# Reading a helical binder on YbeY, one mutation at a time

The target is the endoribonuclease YbeY from a Nitrospirota bacterium, a member of a family linked to ribosomal RNA processing. Every structure and every effect on binding described here came from a prediction model, not from a laboratory test.

Target sequence: MKKSAVIIRIKDNQRKQKLATARIKSKLRVLLTSLGLPEAELSILFIGDHAMRSLNRRYRGKDKATDVLSFPMREGAFSSVQPHILGDIVISIPTALNQAKKAASPLSREIDRLLVHGLLHLVGHDHEQSRRGAETMKKKERKLLKRLRQ

Starting binder sequence: DRKLRLLDRFFREEVAEAIRIGGPENIGAYRVIVYYAAQKFAAEIGASPELLEAVIDENEDLLKDR

A model of the two together, with the target as the first chain:
Amino acid sequence: MKKSAVIIRIKDNQRKQKLATARIKSKLRVLLTSLGLPEAELSILFIGDHAMRSLNRRYRGKDKATDVLSFPMREGAFSSVQPHILGDIVISIPTALNQAKKAASPLSREIDRLLVHGLLHLVGHDHEQSRRGAETMKKKERKLLKRLRQ
Amino acid sequence: DRKLRLLDRFFREEVAEAIRIGGPENIGAYRVIVYYAAQKFAAEIGASPELLEAVIDENEDLLKDR
């Protein structure tokens, strides 16, 4: 019997762009392996700005859309509940598209950037208020993005 | 018992809200939004991790992919 493998779930709940979800799954497997998490469960939700604004308001108290939100499962006193689940990453495609245009970059590259950022938040590499924590996360982001180009 | 009923009710309400945001199909792909909210509420009411896990297990069918 085959050993457990990564479980990656993707829900595309927007219509602004057609997404290459199979390729996105493949990239996420590379990222999870690079992070030493080859048996984790991870979920991605792609939505529009209205839904993102609703999530951001409800769960972060900010009444505006944003590009990515992460919902970690392994948090605080409840980290033992469903410990194989890392969490959910939620991305607004309209916001990502605008950011890609401003960067003169393909949407796929911007999605890669947001996925890496969201994943590091799920595994505990937050934008801490300390300068050192923020610099460490940036270095990890660059390393993981380089892995996706290989 | 009272904590169980409060947490179960909250959980079911959060499932409904998550469906409004993420859509009715393949809800398993964004179920941690519900778990995240439930963890916060469980902490507020002093519910144990074991109680939260029981509520998740009892409501597993609400979060299965279809």
């Amino acid at each position: 019997m085959k050993k457990s493998a990564v479980i990656i779930r993707i829900k595309d709940n927007q219509r602004k762009q057609k997404l290459a979800t199979a390729r996105i799954k493949s990239k996420l497997r590379v990222l999870l392996t690079s992070l030493g998490l080859p048996e984790a469960e991870l979920s991605i939700l792609f939505i529009g700005d209205h839904a993102m604004r609703s999530l951001n308001r409800r769960y972060r108290g900010k009444d505006k859309a944003t590009d990515v939100l992460s919902f970690p499962m392994r948090e605080g006193a409840f980290s033992s509940v469903q410990p194989h689940i890392l969490g959910d990453i939620v991305i607004s495609i309209p916001t990502a598209l605008n950011q890609a245009k401003k960067a003169a970059s393909p949407l796929s590259r911007e999605i890669d950037r947001l996925l890496v950022h969201g994943l590091l938040h799920l595994v505990g590499h937050d934008h801490e208020q300390s300068r050192r924590g923020a610099e460490t996360m940036k270095k990890k982001e660059r390393k993981l993005l380089k892995r996706l180009r290989q | 018992d009272r904590k169980l009923r409060l947490l179960d009710r909250f959980f079911r309400e959060e499932v409904a809200e998550a469906i409004r945001i993420g859509g009715p199909e393949n809800i398993g792909a964004y179920r941690v939004i519900v778990y995240y909210a439930a963890q916060k509420f469980a902490a507020e009411i002093g519910a144990s991790p074991e109680l939260l896990e029981a509520v998740i297990d009892e409501n597993e069918d609400l979060l299965k992919d279809r």

## The starting pose

The binder was a 66-residue bundle of three helices. In helix 1, Glu14 and Glu17 sat near the target's Arg58, and Glu14 also reached Tyr59. Helix 2 ran through the middle, with Val32, Ile33 and Tyr36 against the target's Phe71 and Arg31 paired with its Glu41. Where helices 2 and 3 came together, Ala42, Ala43, Pro49 and Leu52 surrounded the target's Phe78. Each design below changed the running best, the strongest predicted binder up to that point.

## The helix 2 core and the Arg58 corner

Consider isoleucine 33 to tryptophan with alanine 37 to tryptophan. Ile33 had packed against the target's Leu55, Tyr59 and Phe71, and Ala37 against Tyr59. Relative to the running best, the predicted affinity was greatly lowered, so the start stayed in place. The model could not place either tryptophan with confidence. Two large rings may simply have been too bulky for a surface already filled by smaller side chains.

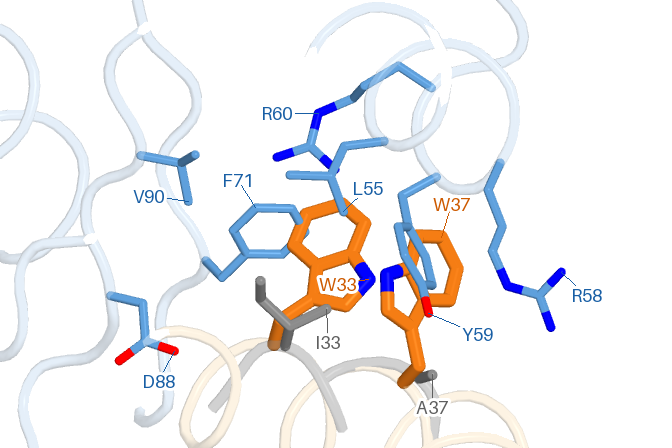
Isoleucine 33 and alanine 37 to tryptophan, laid onto the earlier design's pose, with old side chains gray, new ones orange and target residues, including Leu55, Tyr59 and Phe71, blue. Here and below, any dashes link polar atoms that lie close in one sampled model; the discussion ignores those that don't recur across predictions.

The next design carried glutamate 17 to aspartate. Glu17 had rested against the target's Arg58. The binder with Asp17 was predicted to engage the target more tightly than the running best did, and it became the new running best. Asp17 still touched Arg58 and now formed a salt bridge with it. Nearby, Ile21 and Gly22 lost backbone hydrogen bonds to the target's Asn13 and Lys11, while Ile21 gained packing on Ala51 and Ser54. The opposite charges probably helped, though the shift around them may have mattered too.

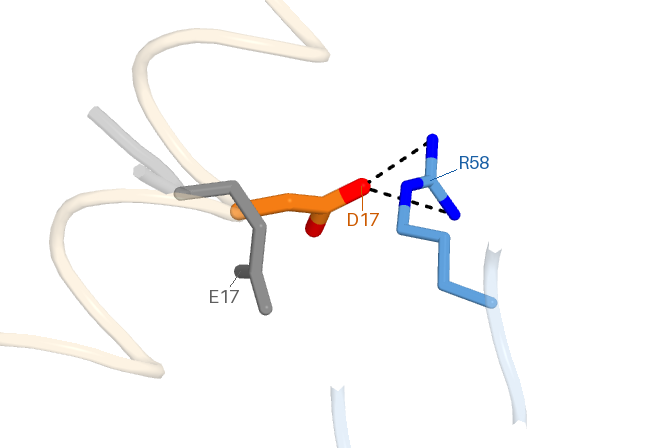
Glutamate 17 to aspartate, beside the target's Arg58.

## The pocket around Phe78

Alanine 43 to glutamate came next, at a helix 2 position packed on the target's Phe78. With this mutation in place, the binder plausibly bound the target much worse, by prediction, and the mutation was dropped. Glu43 still touched Phe78, but Val32 and Tyr35 lost packing on the target's Ile85, and Tyr35 also lost Gln82. A larger, charged side chain was probably a poor partner for a greasy ring.

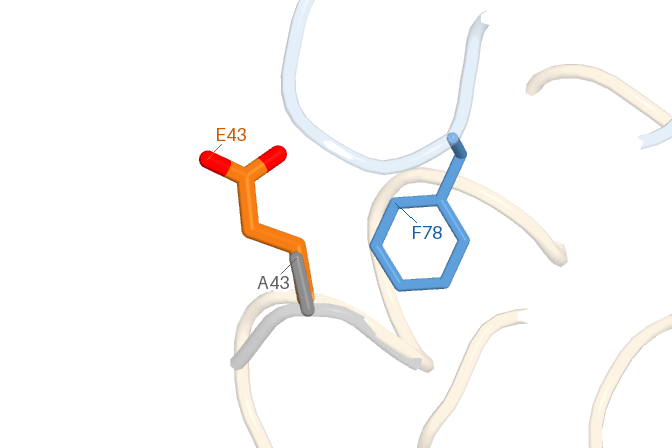
Alanine 43 to glutamate, beside the target's Phe78.

Alanine 47 to leucine fell in the loop between helices 2 and 3, where Ala47 only grazed the target's Phe78. Swapped into the running best, the change was predicted to impair binding badly, and it was not kept. Leu47 had no reliable modelled position, so the contacts could not explain the loss. Extra bulk in a short loop is one possible cause.

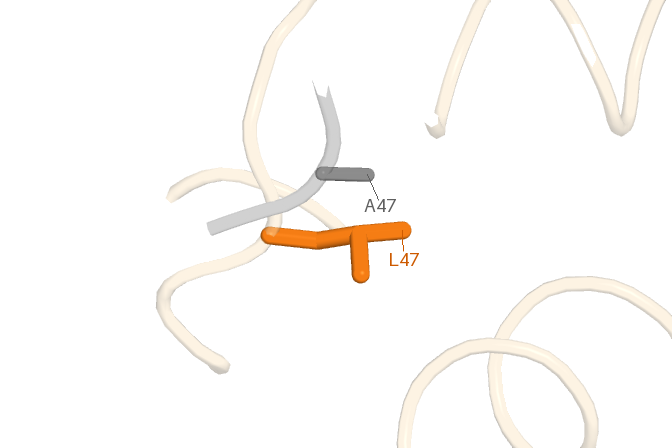
Alanine 47 to leucine, with no target residue close enough to be drawn.

Leucine 6 to glutamate was then paired with glutamate 53 to glutamine. Leu6, in helix 1, had no lasting contact with the target, and Glu53, in helix 3, only brushed its Val81. The predicted effect on binding was favorable, and both mutations were carried forward. Glu6 still touched nothing on the target, and Gln53 lightly met Val81 and Gln82. Such small changes in contact do not explain the gain, nor show which mutation produced it.

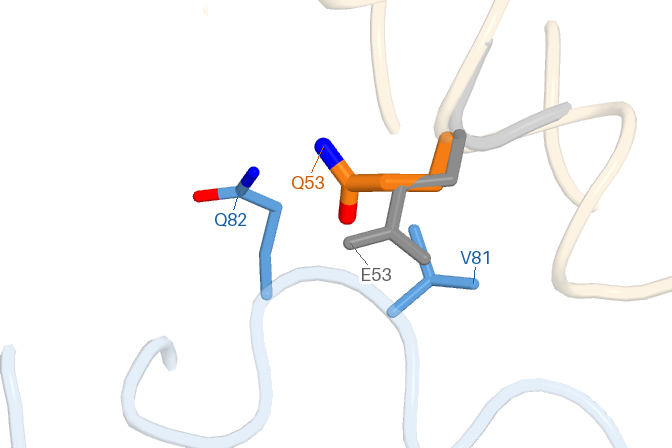
Glutamate 53 to glutamine, near the target's Val81 and Gln82.

Consider glutamate 14 to leucine with glutamine 53 to leucine. Glu14 had held a salt bridge with the target's Arg58 and a hydrogen bond to Tyr59; Gln53 had its light contacts with Val81 and Gln82. Relative to the running best, the predicted affinity was lowered, and neither mutation was kept. Leu53 packed on Phe78 and Val81, but Leu14 only skimmed Arg58 and Tyr59. An uncharged side chain cannot pair with arginine, which may have outweighed the added greasy contact.

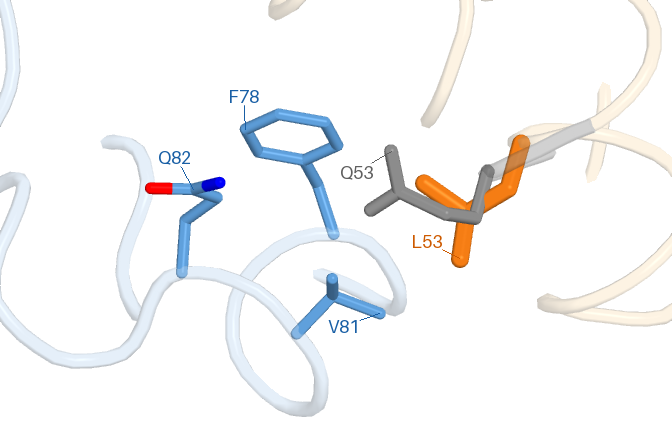
Glutamine 53 to leucine, with the target's Phe78, Val81 and Gln82.

Proline 49 to tyrosine and leucine 52 to tyrosine changed two helix 3 residues packed on the target's Phe78, with Leu52 also on Val81. This binder was predicted to engage the target less tightly than the running best did, so both were set aside. Tyr49 gained hydrogen bonds to Ser80 and the backbone of Ala77, and Tyr52 kept its old contacts. Elsewhere, Asn26 lost its hydrogen bond to the target's Lys11, and Gln39 lost one to the backbone of Met73. The added bulk may have cost more than the new bonds returned.

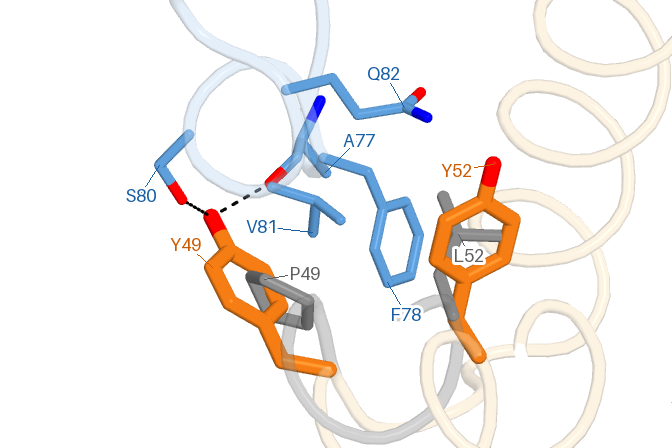
Proline 49 and leucine 52 to tyrosine, around the target's Ala77, Phe78 and Ser80.

## Aromatic contacts and the helix 1 face

The next design joined tyrosine 30 to isoleucine and tyrosine 36 to phenylalanine, both in helix 2. Tyr30 had packed on the target's Leu45 and Leu55, and Tyr36 on Phe71 and Pro72. With the pair in place, the binder plausibly bound much worse, by prediction, and the running best stood. Phe36 kept its contacts, whereas Ile30 had none that lasted. Losing the larger aromatic side chain at position 30 may have opened a gap, but the pair was never separated.

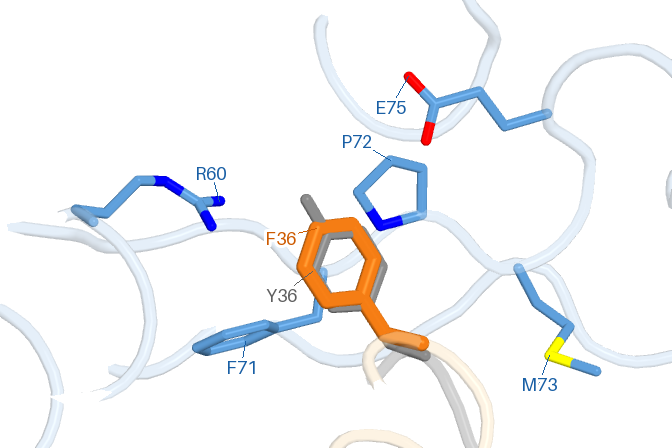
Tyrosine 36 to phenylalanine, near the target's Phe71 and Pro72.

Three mutations followed together: aspartate 17 to glutamate, alanine 18 to methionine and glutamine 39 to methionine. Asp17 had its salt bridge with the target's Arg58, Ala18 had no steady contact, and Gln39 packed on Phe78 and bonded to the backbone of Met73. Swapped into the running best, the trio was predicted to boost binding, and all three were carried forward. Glu17 kept the salt bridge, Met18 packed on Leu55 and Tyr59, and Met39 traded its hydrogen bond for packing on Met73 and Phe78. More greasy contact probably helped, though no single mutation can be credited.

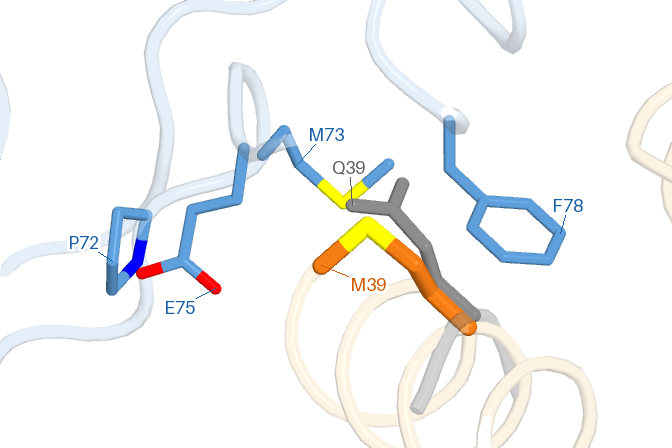
Glutamine 39 to methionine, with the target's Met73 and Phe78.

Glutamate 14 to tyrosine, glutamate 17 to aspartate and methionine 39 to histidine made the next design. Glu14 and Glu17 both had salt bridges with the target's Arg58, Glu14 also met Tyr59, and Met39 packed on Met73 and Phe78. The predicted effect on binding was strongly unfavorable, and the trio was discarded. None of the new side chains had a trustworthy position. Losing one acid and a greasy side chain may have contributed, but the model showed no contacts to test that.

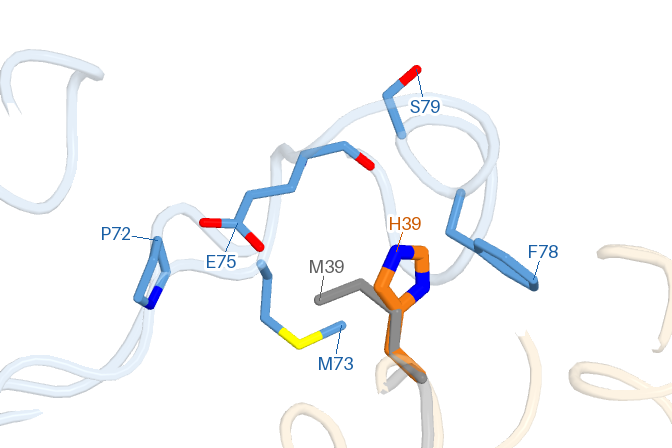
Methionine 39 to histidine, laid onto the earlier design's pose, near the target's Met73 and Phe78.

## The Arg31 edge and its neighbors

Consider arginine 31 to histidine with isoleucine 56 to arginine. Arg31, in helix 2, had a salt bridge with the target's Glu41 despite lying near the like-charged Arg9. Ile56, in helix 3, merely brushed Val81 and Gln82. Relative to the running best, the predicted affinity was greatly lowered, and neither mutation was kept. His31 made no lasting contact, Arg56 made only faint ones, and Asn26 lost its contacts with the target's Lys11 and its hydrogen bond to Asn13. Weaker positive charge at position 31 may have played a part.

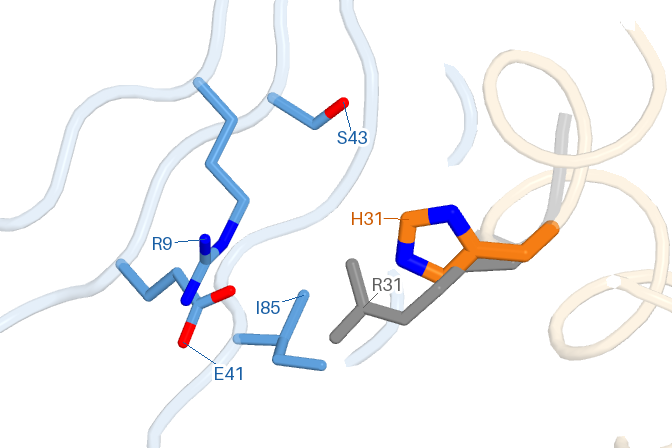
Arginine 31 to histidine, near the target's Arg9 and Glu41.

Arginine 31 to alanine, alanine 42 to valine and alanine 43 to arginine were then combined. Arg31 had its salt bridge with the target's Glu41, and both alanines packed on Phe78. This binder was predicted to engage the target far less tightly than the running best did, so it was rejected. Ala31 and Val42 had no steady contacts, while Arg43 turned to Glu75, bonding to its backbone. Bulk beside Phe78 may have disturbed the packing there.

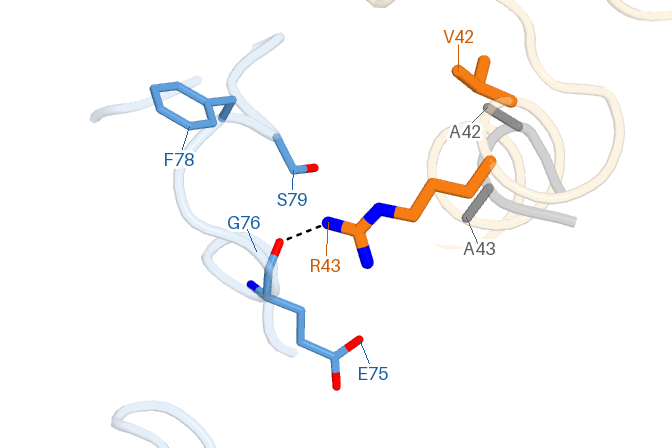
Alanine 42 to valine and alanine 43 to arginine, near the target's Glu75 and Phe78.

Next came valine 32 to tyrosine, lysine 40 to serine and proline 49 to isoleucine. Val32 had packed on the target's Ile85, Gly87 and Asp88, Lys40 had a salt bridge with Glu75, and Pro49 sat on Phe78. With all three in place, the binder plausibly bound worse, by prediction, and the running best was unchanged. Tyr32 bonded to Glu41, but Arg31 lost its salt bridge with that same residue. Ser40 touched nothing, and Ile49 moved to Ala77 and Val81. The larger Tyr32 may have crowded out Arg31.

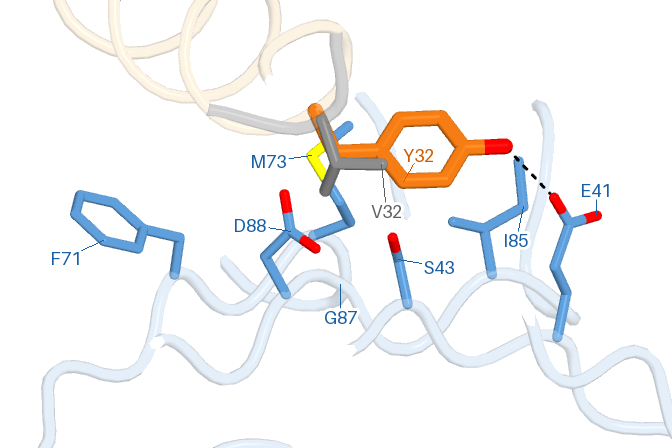
Valine 32 to tyrosine, among the target's Glu41, Ser43, Ile85 and Asp88.

## The charged rim and the aromatic patches

Glutamate 17 to asparagine, proline 49 to leucine and glutamine 53 to methionine came together. Glu17 had its salt bridge with the target's Arg58, Pro49 packed on Phe78, and Gln53 had a hydrogen bond to Gln82. Swapped into the running best, they were predicted to impair binding severely, and none was kept. Asn17 and Leu49 held their packing, but the salt bridge was gone and Met53 barely met Val81. Lost polar pairing is a possible reason, not an isolated one.

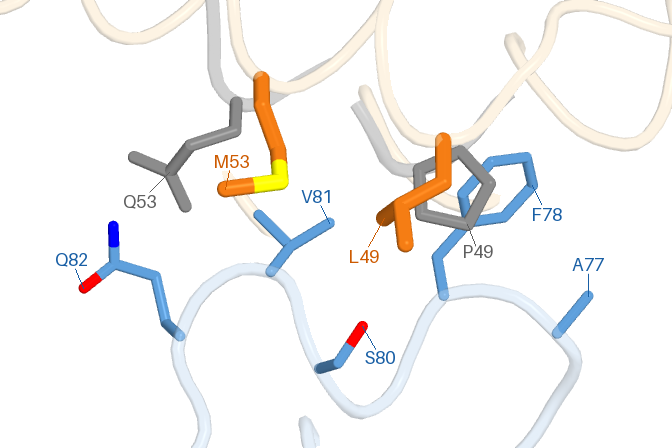
Proline 49 to leucine and glutamine 53 to methionine, near the target's Phe78, Val81 and Gln82.

Another trio joined glutamate 17 to histidine, tyrosine 36 to methionine and alanine 43 to leucine. Their old partners on the target were Arg58 for Glu17, Phe71 and Pro72 for Tyr36, and Phe78 for Ala43. The predicted effect on binding was strongly unfavorable, and the trio was dropped. His17 kept a hydrogen bond to Arg58 and Leu43 stayed on Phe78, but Met36 lost Pro72. Replacing an aromatic ring with a flexible chain may have weakened that patch.

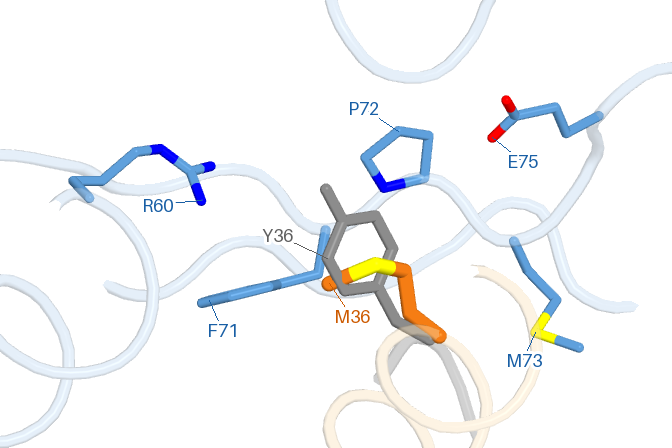
Tyrosine 36 to methionine, near the target's Phe71 and Pro72.

Consider glutamate 17 to leucine with lysine 40 to arginine. Each old residue had a salt bridge with the target, Glu17 to Arg58 and Lys40 to Glu75. Relative to the running best, the predicted affinity was neither raised nor lowered, so the running best remained. Leu17 still packed on Arg58, while Arg40 scarcely met Glu75. Packing may have made up for the lost charge pairing at position 17.

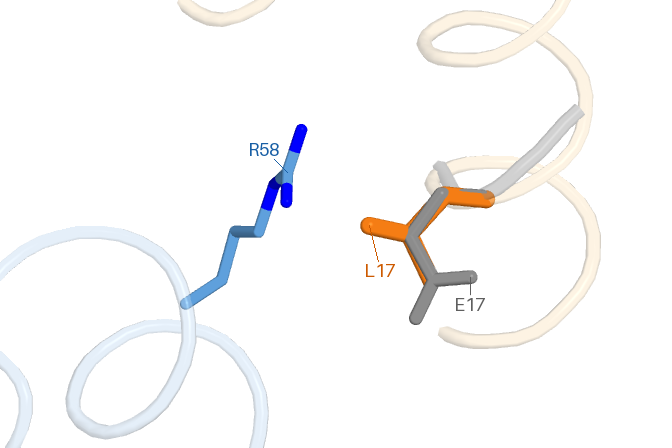
Glutamate 17 to leucine, beside the target's Arg58.

Arginine 31 to lysine was made alone, at the position paired with the target's Glu41. The binder was predicted to engage the target about as tightly as the running best did, and the mutation was not carried forward. Lys31 had no steady contact, so the salt bridge itself may add little. Lysine does keep the positive charge, which might be enough near Glu41.

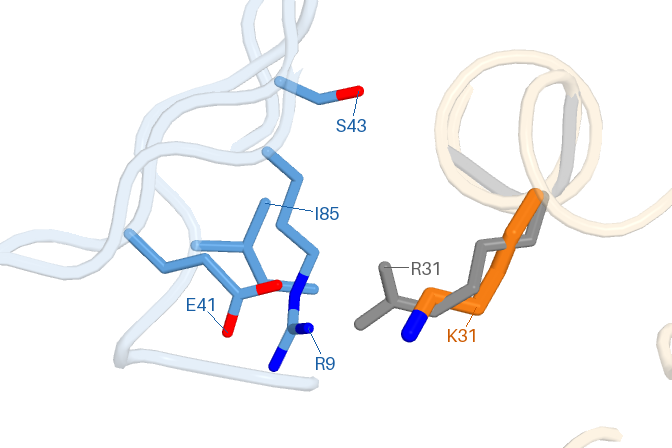
Arginine 31 to lysine, near the target's Arg9 and Glu41.

## The final design

The overall best was the design that brought in Met18 and Met39. It differed from the start by leucine 6 to glutamate, alanine 18 to methionine, glutamine 39 to methionine and glutamate 53 to glutamine; position 17 had returned to glutamate. It was predicted to bind far better than the start, with a confidently modelled interface.

Final binder sequence: DRKLRELDRFFREEVAEMIRIGGPENIGAYRVIVYYAAMKFAAEIGASPELLQAVIDENEDLLKDR

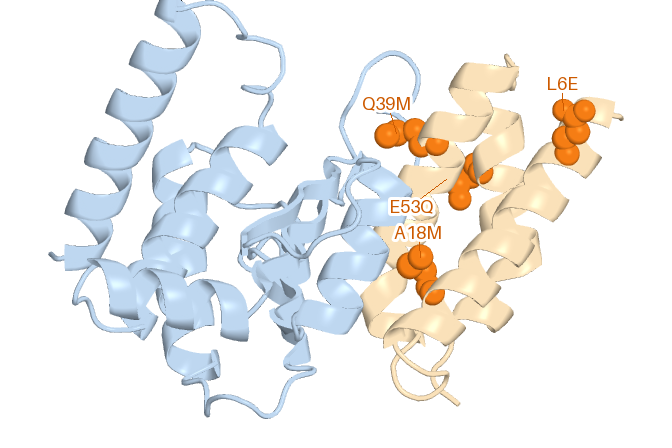
The whole final complex, with the target pale blue, the binder pale orange and the side chains that differ from the start shown as orange spheres.

## What this target wants from a binder

The predictions favor a greasy center with charge at its edges. In helix 2, Ile33, Ala37 and Val32 fit the surface around the target's Tyr59, Phe71 and Ile85, and larger aromatic replacements fared badly. Tyr30 and Tyr36 are best left as tyrosines, although their replacements were only tried in combination.

Around the target's Phe78, the predictions favor small residues at 42 and 43. Glutamate at 43 was harmful by itself, and larger residues there appeared only in losing combinations. Ala47 should stay small, and Pro49 and Leu52 are the safer choices in helix 3. Methionine suits positions 18 and 39, with the caution that the two arrived together.

Near the target's Arg58, an acid at position 14 looks worth keeping. Position 17 is more forgiving: aspartate and glutamate both worked, and leucine was tolerated alongside another mutation. At position 31, lysine can stand in for arginine, while histidine and alanine appeared only in designs that lost. Gln53 is a sensible default, since leucine and methionine there came only with losses, though never alone.